Engineer: The target is chloramphenicol acetyltransferase: MVVFVHIASFTSITGGGEFLMEDFTGLSSGVRVFTGNEDYSGTYLTNPTVPSPYRIPTRSFVQIKKHAIVGANVVILPGVEIGEGAVIGANSLVTKNCKPWTVYFGSPAKAIKRRPSENILALENTLKAKVYDSMGNYIAKEKWS
The starting minibinder is: SVARFVLRMLRAGRIGLLSAAVRRADVDRIRRAARRHNYRVEEVPPSSPLQPGHVEIDITPAN

The two are predicted to dock like this:
């Protein structure tokens, strides 16, 4: 099954951990995804100029679940899952998992309202029916009506 | 990096449409990987202002 993903300009993905984007997801301009941290507990030295074993950064992950929208200049910290259909408002700082179909804003980001899913899921089904022919073969993008 | 994510997506083989702003320096590497995994790469007009030295590309199945 194919997926639809967008990553806009000025957006970065750093930290050395895993990063996943599911279907119908996008990162707007200037998004900063951090998949790992320096050790801020005081146990180790930090920054990339310092060799092992004096520096031991933590590798983690970030996951952007289906239909999630990440607004411009959002910062996502390591270990975060952005739930299906979640919306992160521009300039927000995401420090914790975001619930499905929920709009978040702020620094740190907090839930502010729900996002309806019914029309989005219906439109997805309509589009998916057009990207495959009657035999189940993928149709080239220029042929989608 | 964005280029590393793009290369990982190409290896995973599930792209319907991936649109990304990448460094022009990474385009040849991305095109080579796209050919290996049966994808088409097209440079497209930017959807928003780009960083210097960057281009916006669309990656679709080569079918």
């Amino acid at each position: 099954m194919v997926v639809f993903v967008h990553i806009a300009s000025f957006t970065s993905i750093t930290g050395g951990g895993e990063f996943l984007m599911e279907d119908f997801t996008g990162l707007s301009s200037g998004v900063r995804v951090f998949t790992g941290n320096e050790d801020y507990s005081g146990t180790y030295l930090t920054n990339p100029t310092v060799p092992s074993p004096y520096r031991i950064p933590t590798r983690s992950f970030v996951q952007i679940k289906k239909h999630a929208i990440v607004g411009a200049n959002v910062v996502i910290l390591p270990g975060v899952e952005i739930g299906e259909g979640a919306v992160i408002g521009a300039n927000s700082l995401v420090t914790k998992n975001c619930k499905p179909w929920t709009v978040y804003f702020g620094s740190p980001a907090k839930a502010i309202k729900r996002r309806p899913s019914e029309n989005i899921l219906a439109l997805e089904n309509t589009l998916k029916a057009k990207v495959y022919d009657s035999m189940g073969n993928y149709i080239a993008k220029e042929k989608w009506s | 990096s964005v280029a590393r994510f793009v290369l990982r997506m190409l290896r995973a083989g599930r792209i319907g449409l991936l649109s990304a702003a990448v460094r022009r320096a990474d385009v040849d590497r991305i095109r080579r990987a796209a050919r290996r995994h049966n994808y088409r790469v097209e440079e497209v007009p930017p959807s928003s202002p780009l960083q210097p030295g960057h281009v916006e590309i669309d990656i679709t199945p080569a079918n």

Analyst: All structures and binding effects here are computed estimates, untested by experiment.

Engineer: The first step gives the binder alanine in place of Val2 and Ser19, glutamate in place of Arg14 and arginine in place of Ser48. Val2 touches target Ile7, Arg14 bonds to target Val3, and Ser19 hydrogen-bonds to target His6. Is binding lower or higher?

Analyst: Predicted lower. No reliable pose emerges, so the cause is unclear.

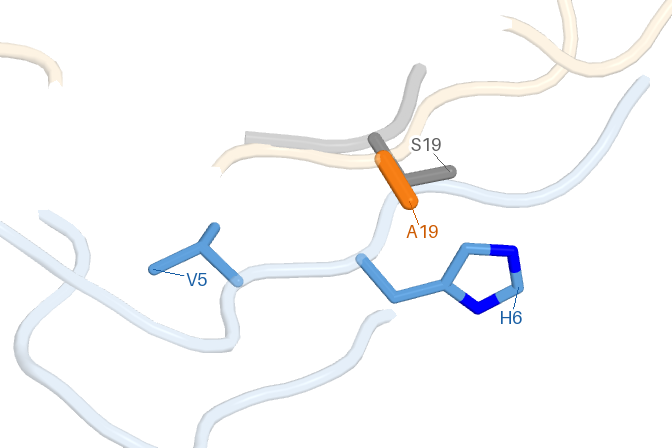
Alanine (orange) in place of binder Ser19 (gray), with target Val5 and His6 (blue). These views use one predicted model apiece and draw its polar contacts as dashes; the text follows the consensus of the predictions, so the two can differ.

Engineer: Next come asparagine in place of Phe5, leucine in place of Ala20 and aspartate in place of Gln51. Phe5 nestles among target Ile7, Ile13, Phe19 and Met21; Gln51 meets target Ser9 and Phe10. How does binding compare?

Analyst: It is predicted to be far weaker, with no dependable pose. Polar asparagine probably suits that greasy patch poorly.

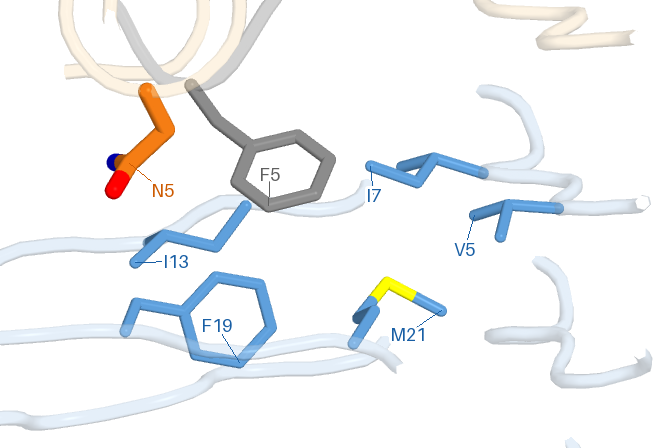
Asparagine in place of Phe5, with target Val5, Ile7, Ile13, Phe19 and Met21.

Engineer: Take phenylalanine in place of Ser1, leucine in place of Ala20, methionine in place of Leu50 and glycine in place of Asp58. Ser1 bonds to target Ile13; Asp58 salt-bridges target Lys141. Does this enhance binding?

Analyst: No, predicted binding falls. The placement is too uncertain to say why.

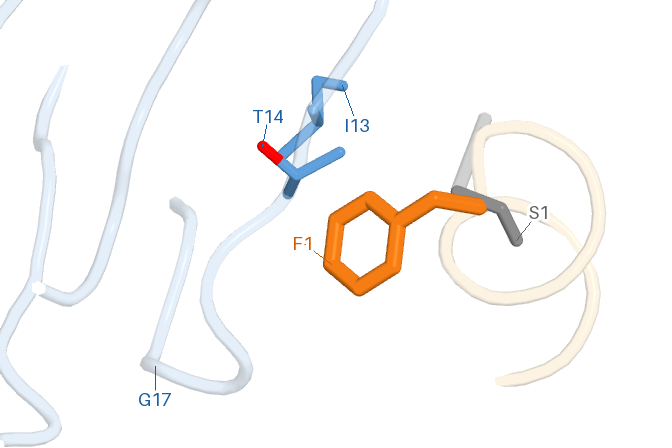
Phenylalanine in place of Ser1, with target Ile13, Thr14 and Gly17.

Engineer: Now glycine in place of Ser19, arginine in place of Ala21, aspartate in place of Leu50 and serine in place of Asp58. Ser19 and Ala21 pair with the target strand around Ile7. Lower or higher?

Analyst: Neither; predicted binding is essentially the same, so the starting design stays. Both positions keep their backbone bonds, while the links to target His6 and Lys141 vanish, suggesting those are dispensable.

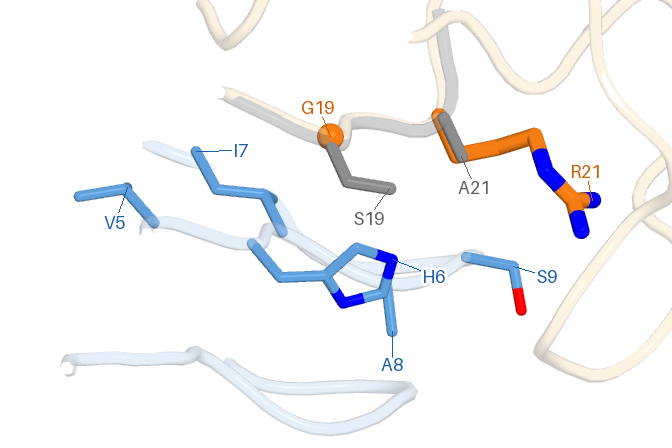
Glycine in place of Ser19 and arginine in place of Ala21, with target Val5 through Ser9.

Engineer: Consider isoleucine in place of Leu17, aspartate in place of Ser48 and glutamate in place of Gln51. Leu17 pairs with the target strand and touches its Phe4; Ser48 grazes target Ser29. How does this bind?

Analyst: More tightly, by prediction, making it the best design so far. Ile17 contacts target Val3, Phe4, Tyr138 and Trp144, Asp48 grazes target Ala8, and Glu51 stays against target Phe10. Beta-branched isoleucine favors strands and may fit this aromatic surface better, though its effect isn't isolated.

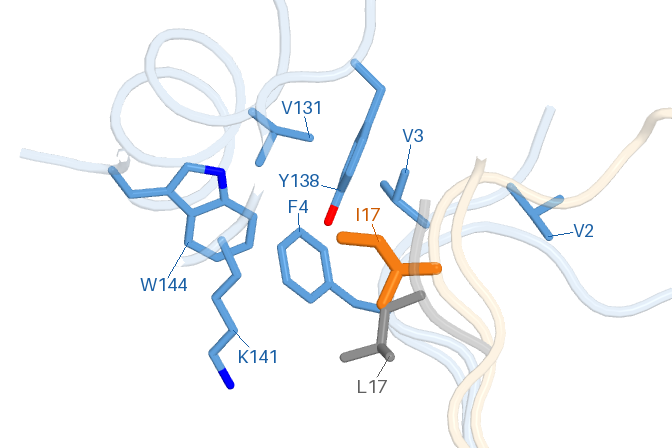
Isoleucine in place of Leu17, with target Val3, Phe4, Tyr138 and Trp144.

Engineer: Building on that, try phenylalanine in place of Met9, glutamate in place of Pro49 and aspartate in place of Glu51. Met9 grazes target Val2; the other two adjoin target Ser9 and Phe10. Is binding enhanced?

Analyst: No, modeled binding drops sharply, with no settled pose. The shorter aspartate might reach target Phe10 poorly.

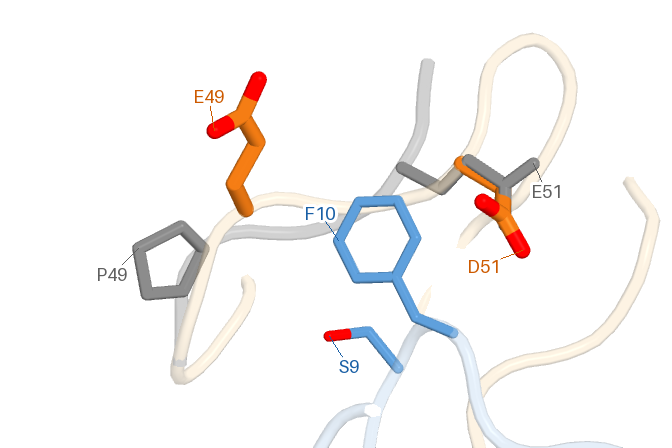
Aspartate in place of Glu51 and glutamate in place of Pro49, with target Ser9 and Phe10.

Engineer: Next are isoleucine in place of Leu10, serine in place of Ala12, threonine in place of Ser19 and phenylalanine in place of Asn63. The first two lack steady contacts, Ser19 bonds to target His6, and Asn63 brushes target Tyr138. Lower or higher?

Analyst: Predicted higher, and all four carry forward. Phe63 lies against target Tyr138, Ile139 and Ala140, and Thr19 against target His6. Added nonpolar contact and threonine's strand preference may both help.

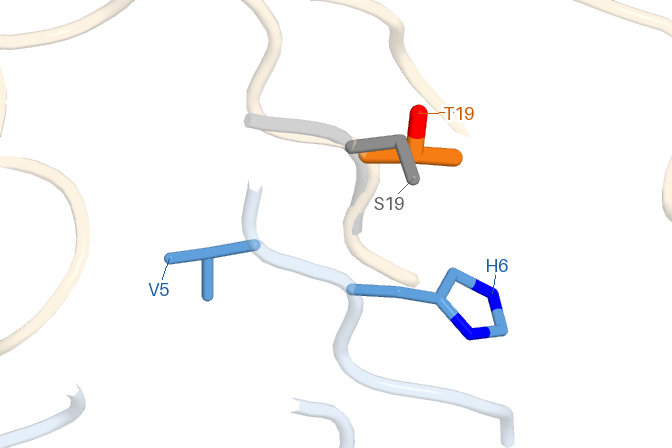
Threonine in place of Ser19, with target Val5 and His6.

Engineer: Take leucine in place of Phe5, glutamate in place of Met9 and Leu50, and valine in place of Pro61. Phe5 covers the greasy patch; Pro61 touches target Tyr138. How does binding compare?

Analyst: Far weaker in the prediction. Val61 keeps its contact, but Leu5 misses target Phe19 and Met21, and neither glutamate holds the target. Incomplete coverage of the patch probably contributes.

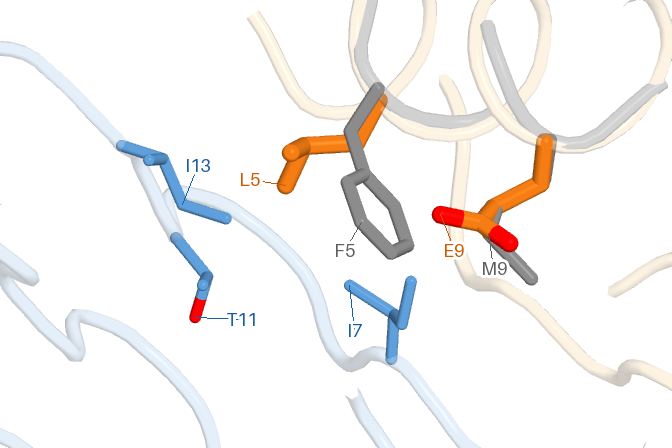
Leucine in place of Phe5 and glutamate in place of Met9, with target Ile7, Thr11 and Ile13, the old binder overlaid on the new pose.

Engineer: Now asparagine in place of Thr19 and Phe63, and tyrosine in place of Ala20. Thr19 touches target His6, Phe63 the target's Tyr138 loop, and Ala20 skims target Ile7. Does this enhance binding?

Analyst: No, expected binding falls greatly. Asn19 bonds to target His6 and Tyr20 meets target Ile7, but Asn63 only brushes the loop and binder Arg14 and Gly16 lose backbone bonds. Those losses plausibly dominate.

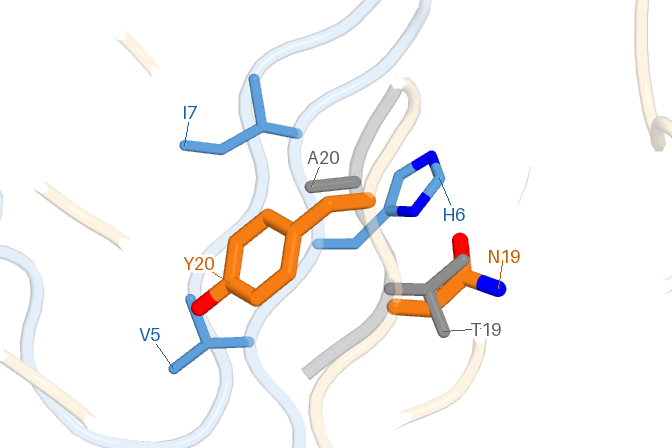
Asparagine in place of Thr19 and tyrosine in place of Ala20, with target Val5, His6 and Ile7.

Engineer: Try histidine in place of Arg8, glutamate in place of Met9 and tyrosine in place of Glu51. Arg8 salt-bridges target Glu18; Glu51 touches target Phe10. Lower or higher?

Analyst: Predicted much lower, without a trustworthy pose. Trading positive for negative charge near target Glu18 could contribute.

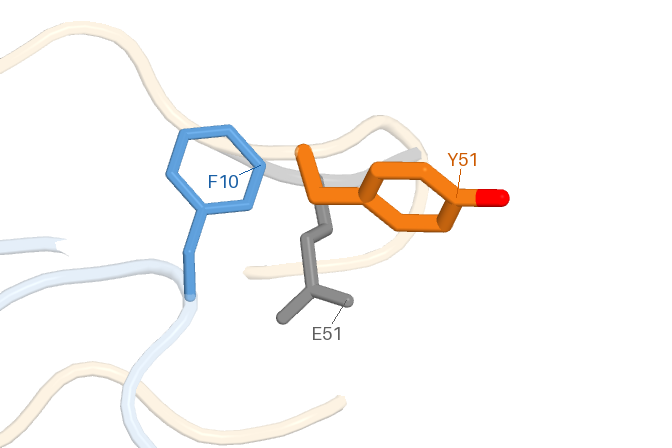
Tyrosine in place of Glu51, with target Phe10.

Engineer: This step puts arginine in place of Leu7 and Asp58, and asparagine in place of His37. None steadily touches the target in the best design so far. How does it bind?

Analyst: More tightly, by prediction, so these swaps stay. The new residues make no steady contact either, though binder Thr19 now hydrogen-bonds to target His6. The contacts don't explain the gain.

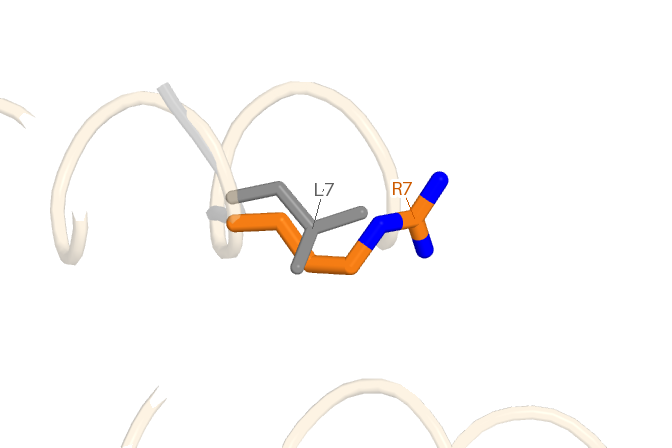
Arginine in place of Leu7, with no target residue close enough to draw.

Engineer: Next, leucine in place of Phe5, valine in place of Ile17 and histidine in place of Leu18. These touch the target's greasy patch, Phe4 and Val5, respectively. Is binding enhanced?

Analyst: No, predicted binding is greatly reduced and the pose uncertain. Smaller or more polar side chains probably weaken the hydrophobic center.

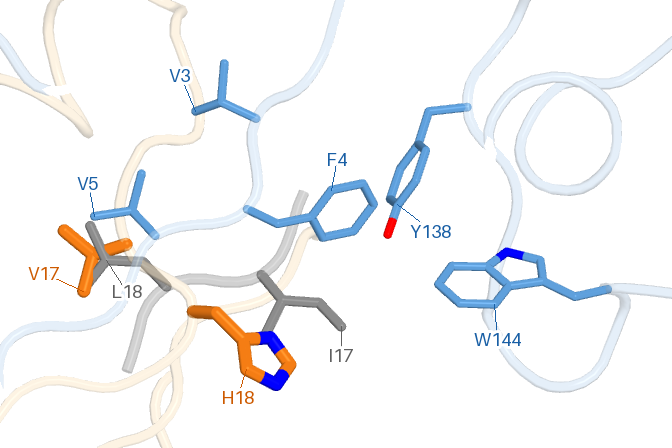
Valine in place of Ile17 and histidine in place of Leu18, overlaid on the earlier pose, with target Val3, Phe4, Val5, Tyr138 and Trp144.

Engineer: Consider tyrosine in place of Phe5 and Pro49, and alanine in place of Leu50. Phe5 reaches target Met21, and Pro49's backbone bonds to target Ser9. Lower or higher?

Analyst: Much lower in the model. Tyr5 loses target Met21, and Tyr49 loses the backbone bond. Even an added hydroxyl may be unwelcome in the patch.

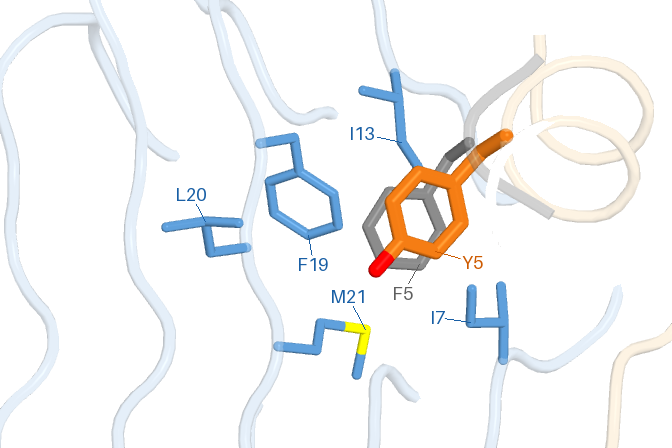
Tyrosine in place of Phe5, with target Ile7, Ile13, Phe19 and Met21.

Engineer: Now glycine in place of Arg14, proline in place of Ala20 and asparagine in place of Phe63. These meet target Val3, Ile7 and the Tyr138 loop, respectively. How does binding compare?

Analyst: It is predicted to be far weaker. Asn63 lets go, and Gly14 bonds to target Val2 instead. Pro20 still skims target Ile7 but, lacking an amide hydrogen, may also disturb the binder's sheet.

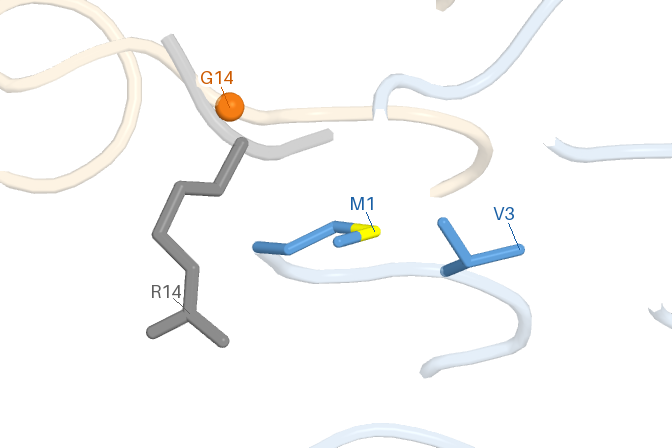
Glycine in place of Arg14, with target Met1 and Val3.

Engineer: Take leucine in place of Phe5 and Ala20, and glycine in place of Leu50. Phe5 fills the patch, while the others make only glancing contact. Does this enhance binding?

Analyst: No, computed binding falls steeply, with no reliable placement. Losing the ring is again a plausible cause.

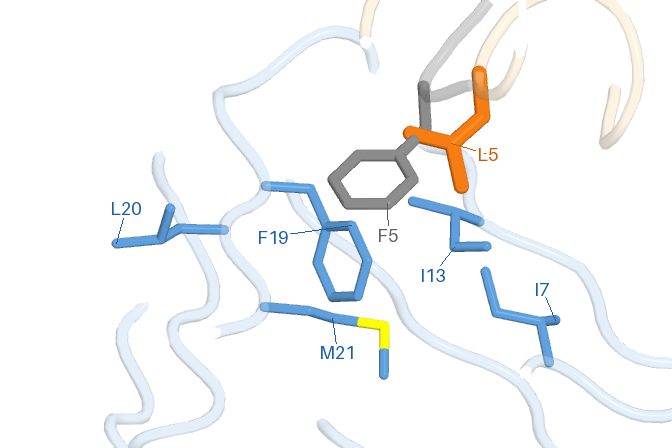
Leucine in place of Phe5, with target Ile7, Ile13, Phe19 and Met21.

Engineer: Try leucine in place of Ile17, and glycine in place of Leu18 and Ala20. They lie by target Phe4, Val5 and Ile7. Lower or higher?

Analyst: Predicted far lower, with the pose unresolved. Glycines likely loosen the strand and remove nonpolar contact.

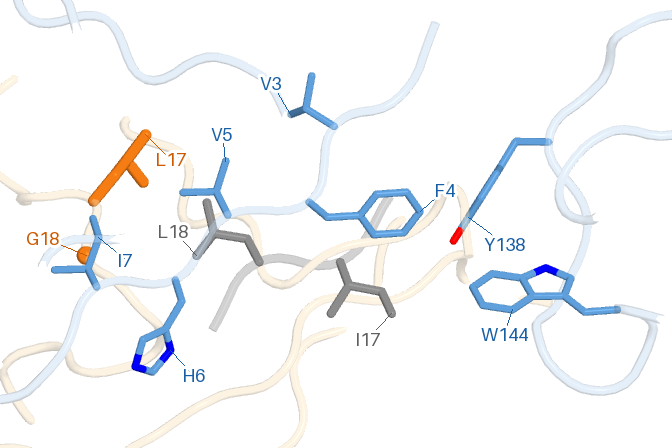
Leucine in place of Ile17 and glycine in place of Leu18, overlaid on the earlier pose, with target Val3 through Ile7.

Engineer: Next come lysine in place of Ser1, isoleucine in place of Arg14, glutamate in place of Ile15 and arginine in place of Phe63. Ser1 and Arg14 bond to target Ile13 and Val3; Phe63 covers the target's Tyr138 loop. How does this bind?

Analyst: Far more weakly, by prediction. Glu15 gains target Met1 and Tyr132, but both backbone bonds disappear, Arg63 merely grazes the loop, and binder Arg58 nears the like-charged target Lys141. These costs may add up.

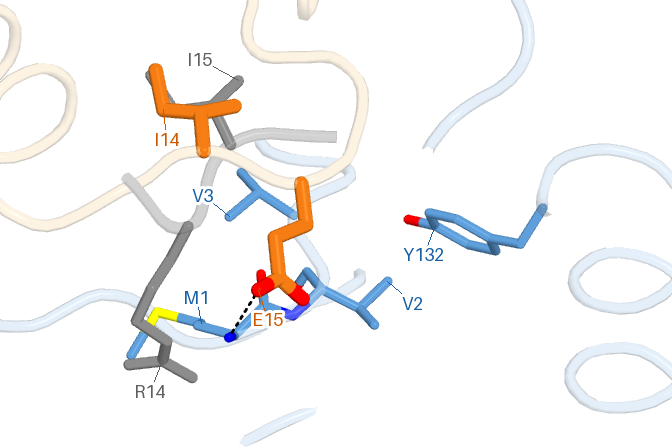
Glutamate in place of Ile15 and isoleucine in place of Arg14, with target Met1, Val2, Val3 and Tyr132, the old binder overlaid on the new pose.

Engineer: Consider methionine in place of Phe5, tyrosine in place of Pro49 and Glu51, and isoleucine in place of Glu56. Phe5 occupies the patch, Pro49 and Glu51 bond to target Ser9 and Phe10, and Glu56 skims target His6. Is binding enhanced?

Analyst: No, predicted binding is much reduced. The pose shifts, Met5 misses target Met21, and both tyrosines lose those bonds. Flexible methionine may anchor less well than a flat ring.

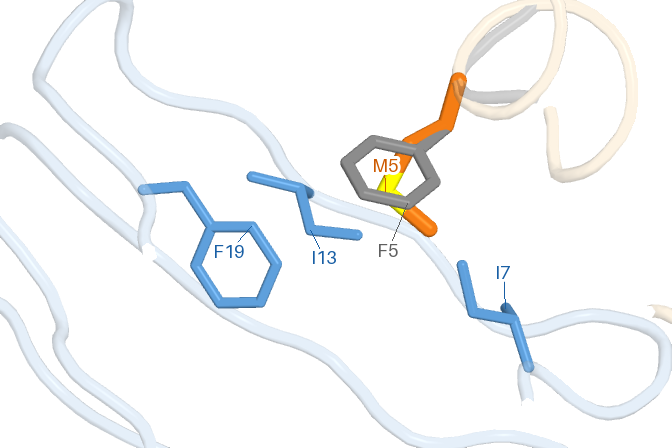
Methionine in place of Phe5, with target Ile7, Ile13 and Phe19, the old binder overlaid on the new pose.

Engineer: Now isoleucine in place of Arg14, asparagine in place of Ala21 and lysine in place of Phe63. These contact target Val3, Ser9 and the Tyr138 loop, respectively. Lower or higher?

Analyst: Predicted much lower. Asn21 adds contacts with target Ile7 and Ala8, but Ile14 moves to target Val2 and Lys63 holds nothing steadily. The lost ring and altered pairing probably outweigh the additions.

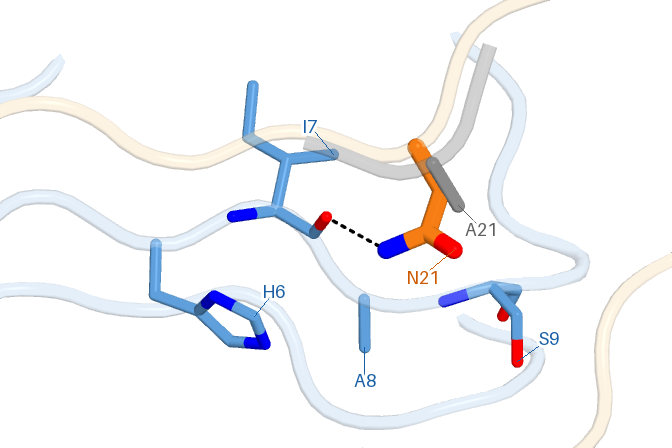
Asparagine in place of Ala21, with target His6 through Ser9.

Engineer: Which design is best overall?

Analyst: The one from step eleven, which includes the swaps from steps five and seven. It has a confidently modeled interface and is predicted to bind far better than the start: SVARFVRRMIRSGRIGILTAAVRRADVDRIRRAARRNNYRVEEVPPSDPLEPGHVEIRITPAF

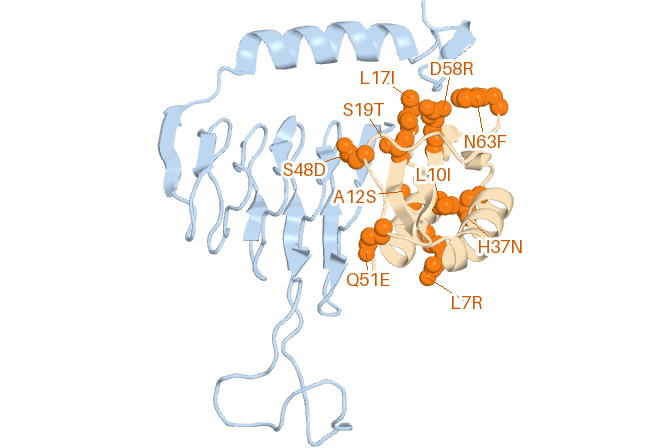
The final complex, with the target pale blue, the binder pale orange and side chains changed from the start as orange spheres.

Engineer: What does this target want from a binder?

Analyst: The predictions favor a binder strand, positions 17 to 21, whose backbone pairs with target Val3, Val5 and Ile7, extended by binder Arg14 and Gly16. Beta-branched Ile17 and Thr19 suit that strand, along with nonpolar Leu18 and small Ala20.

They also favor two phenylalanines: binder Phe5 against target Ile7, Ile13, Phe19 and Met21, and binder Phe63 against target Tyr138, Ile139 and Ala140. The binder's Asp48, Pro49 and Glu51 add hydrogen bonds to target Ser29, Ser9 and Phe10, respectively.

They disfavor smaller, more flexible or more polar side chains at binder position 5, polar or charged ones at 63, glycine or histidine at 18, and bulk, glycine or proline at 20. Every step combines swaps, so these preferences are inferred from patterns rather than isolated effects.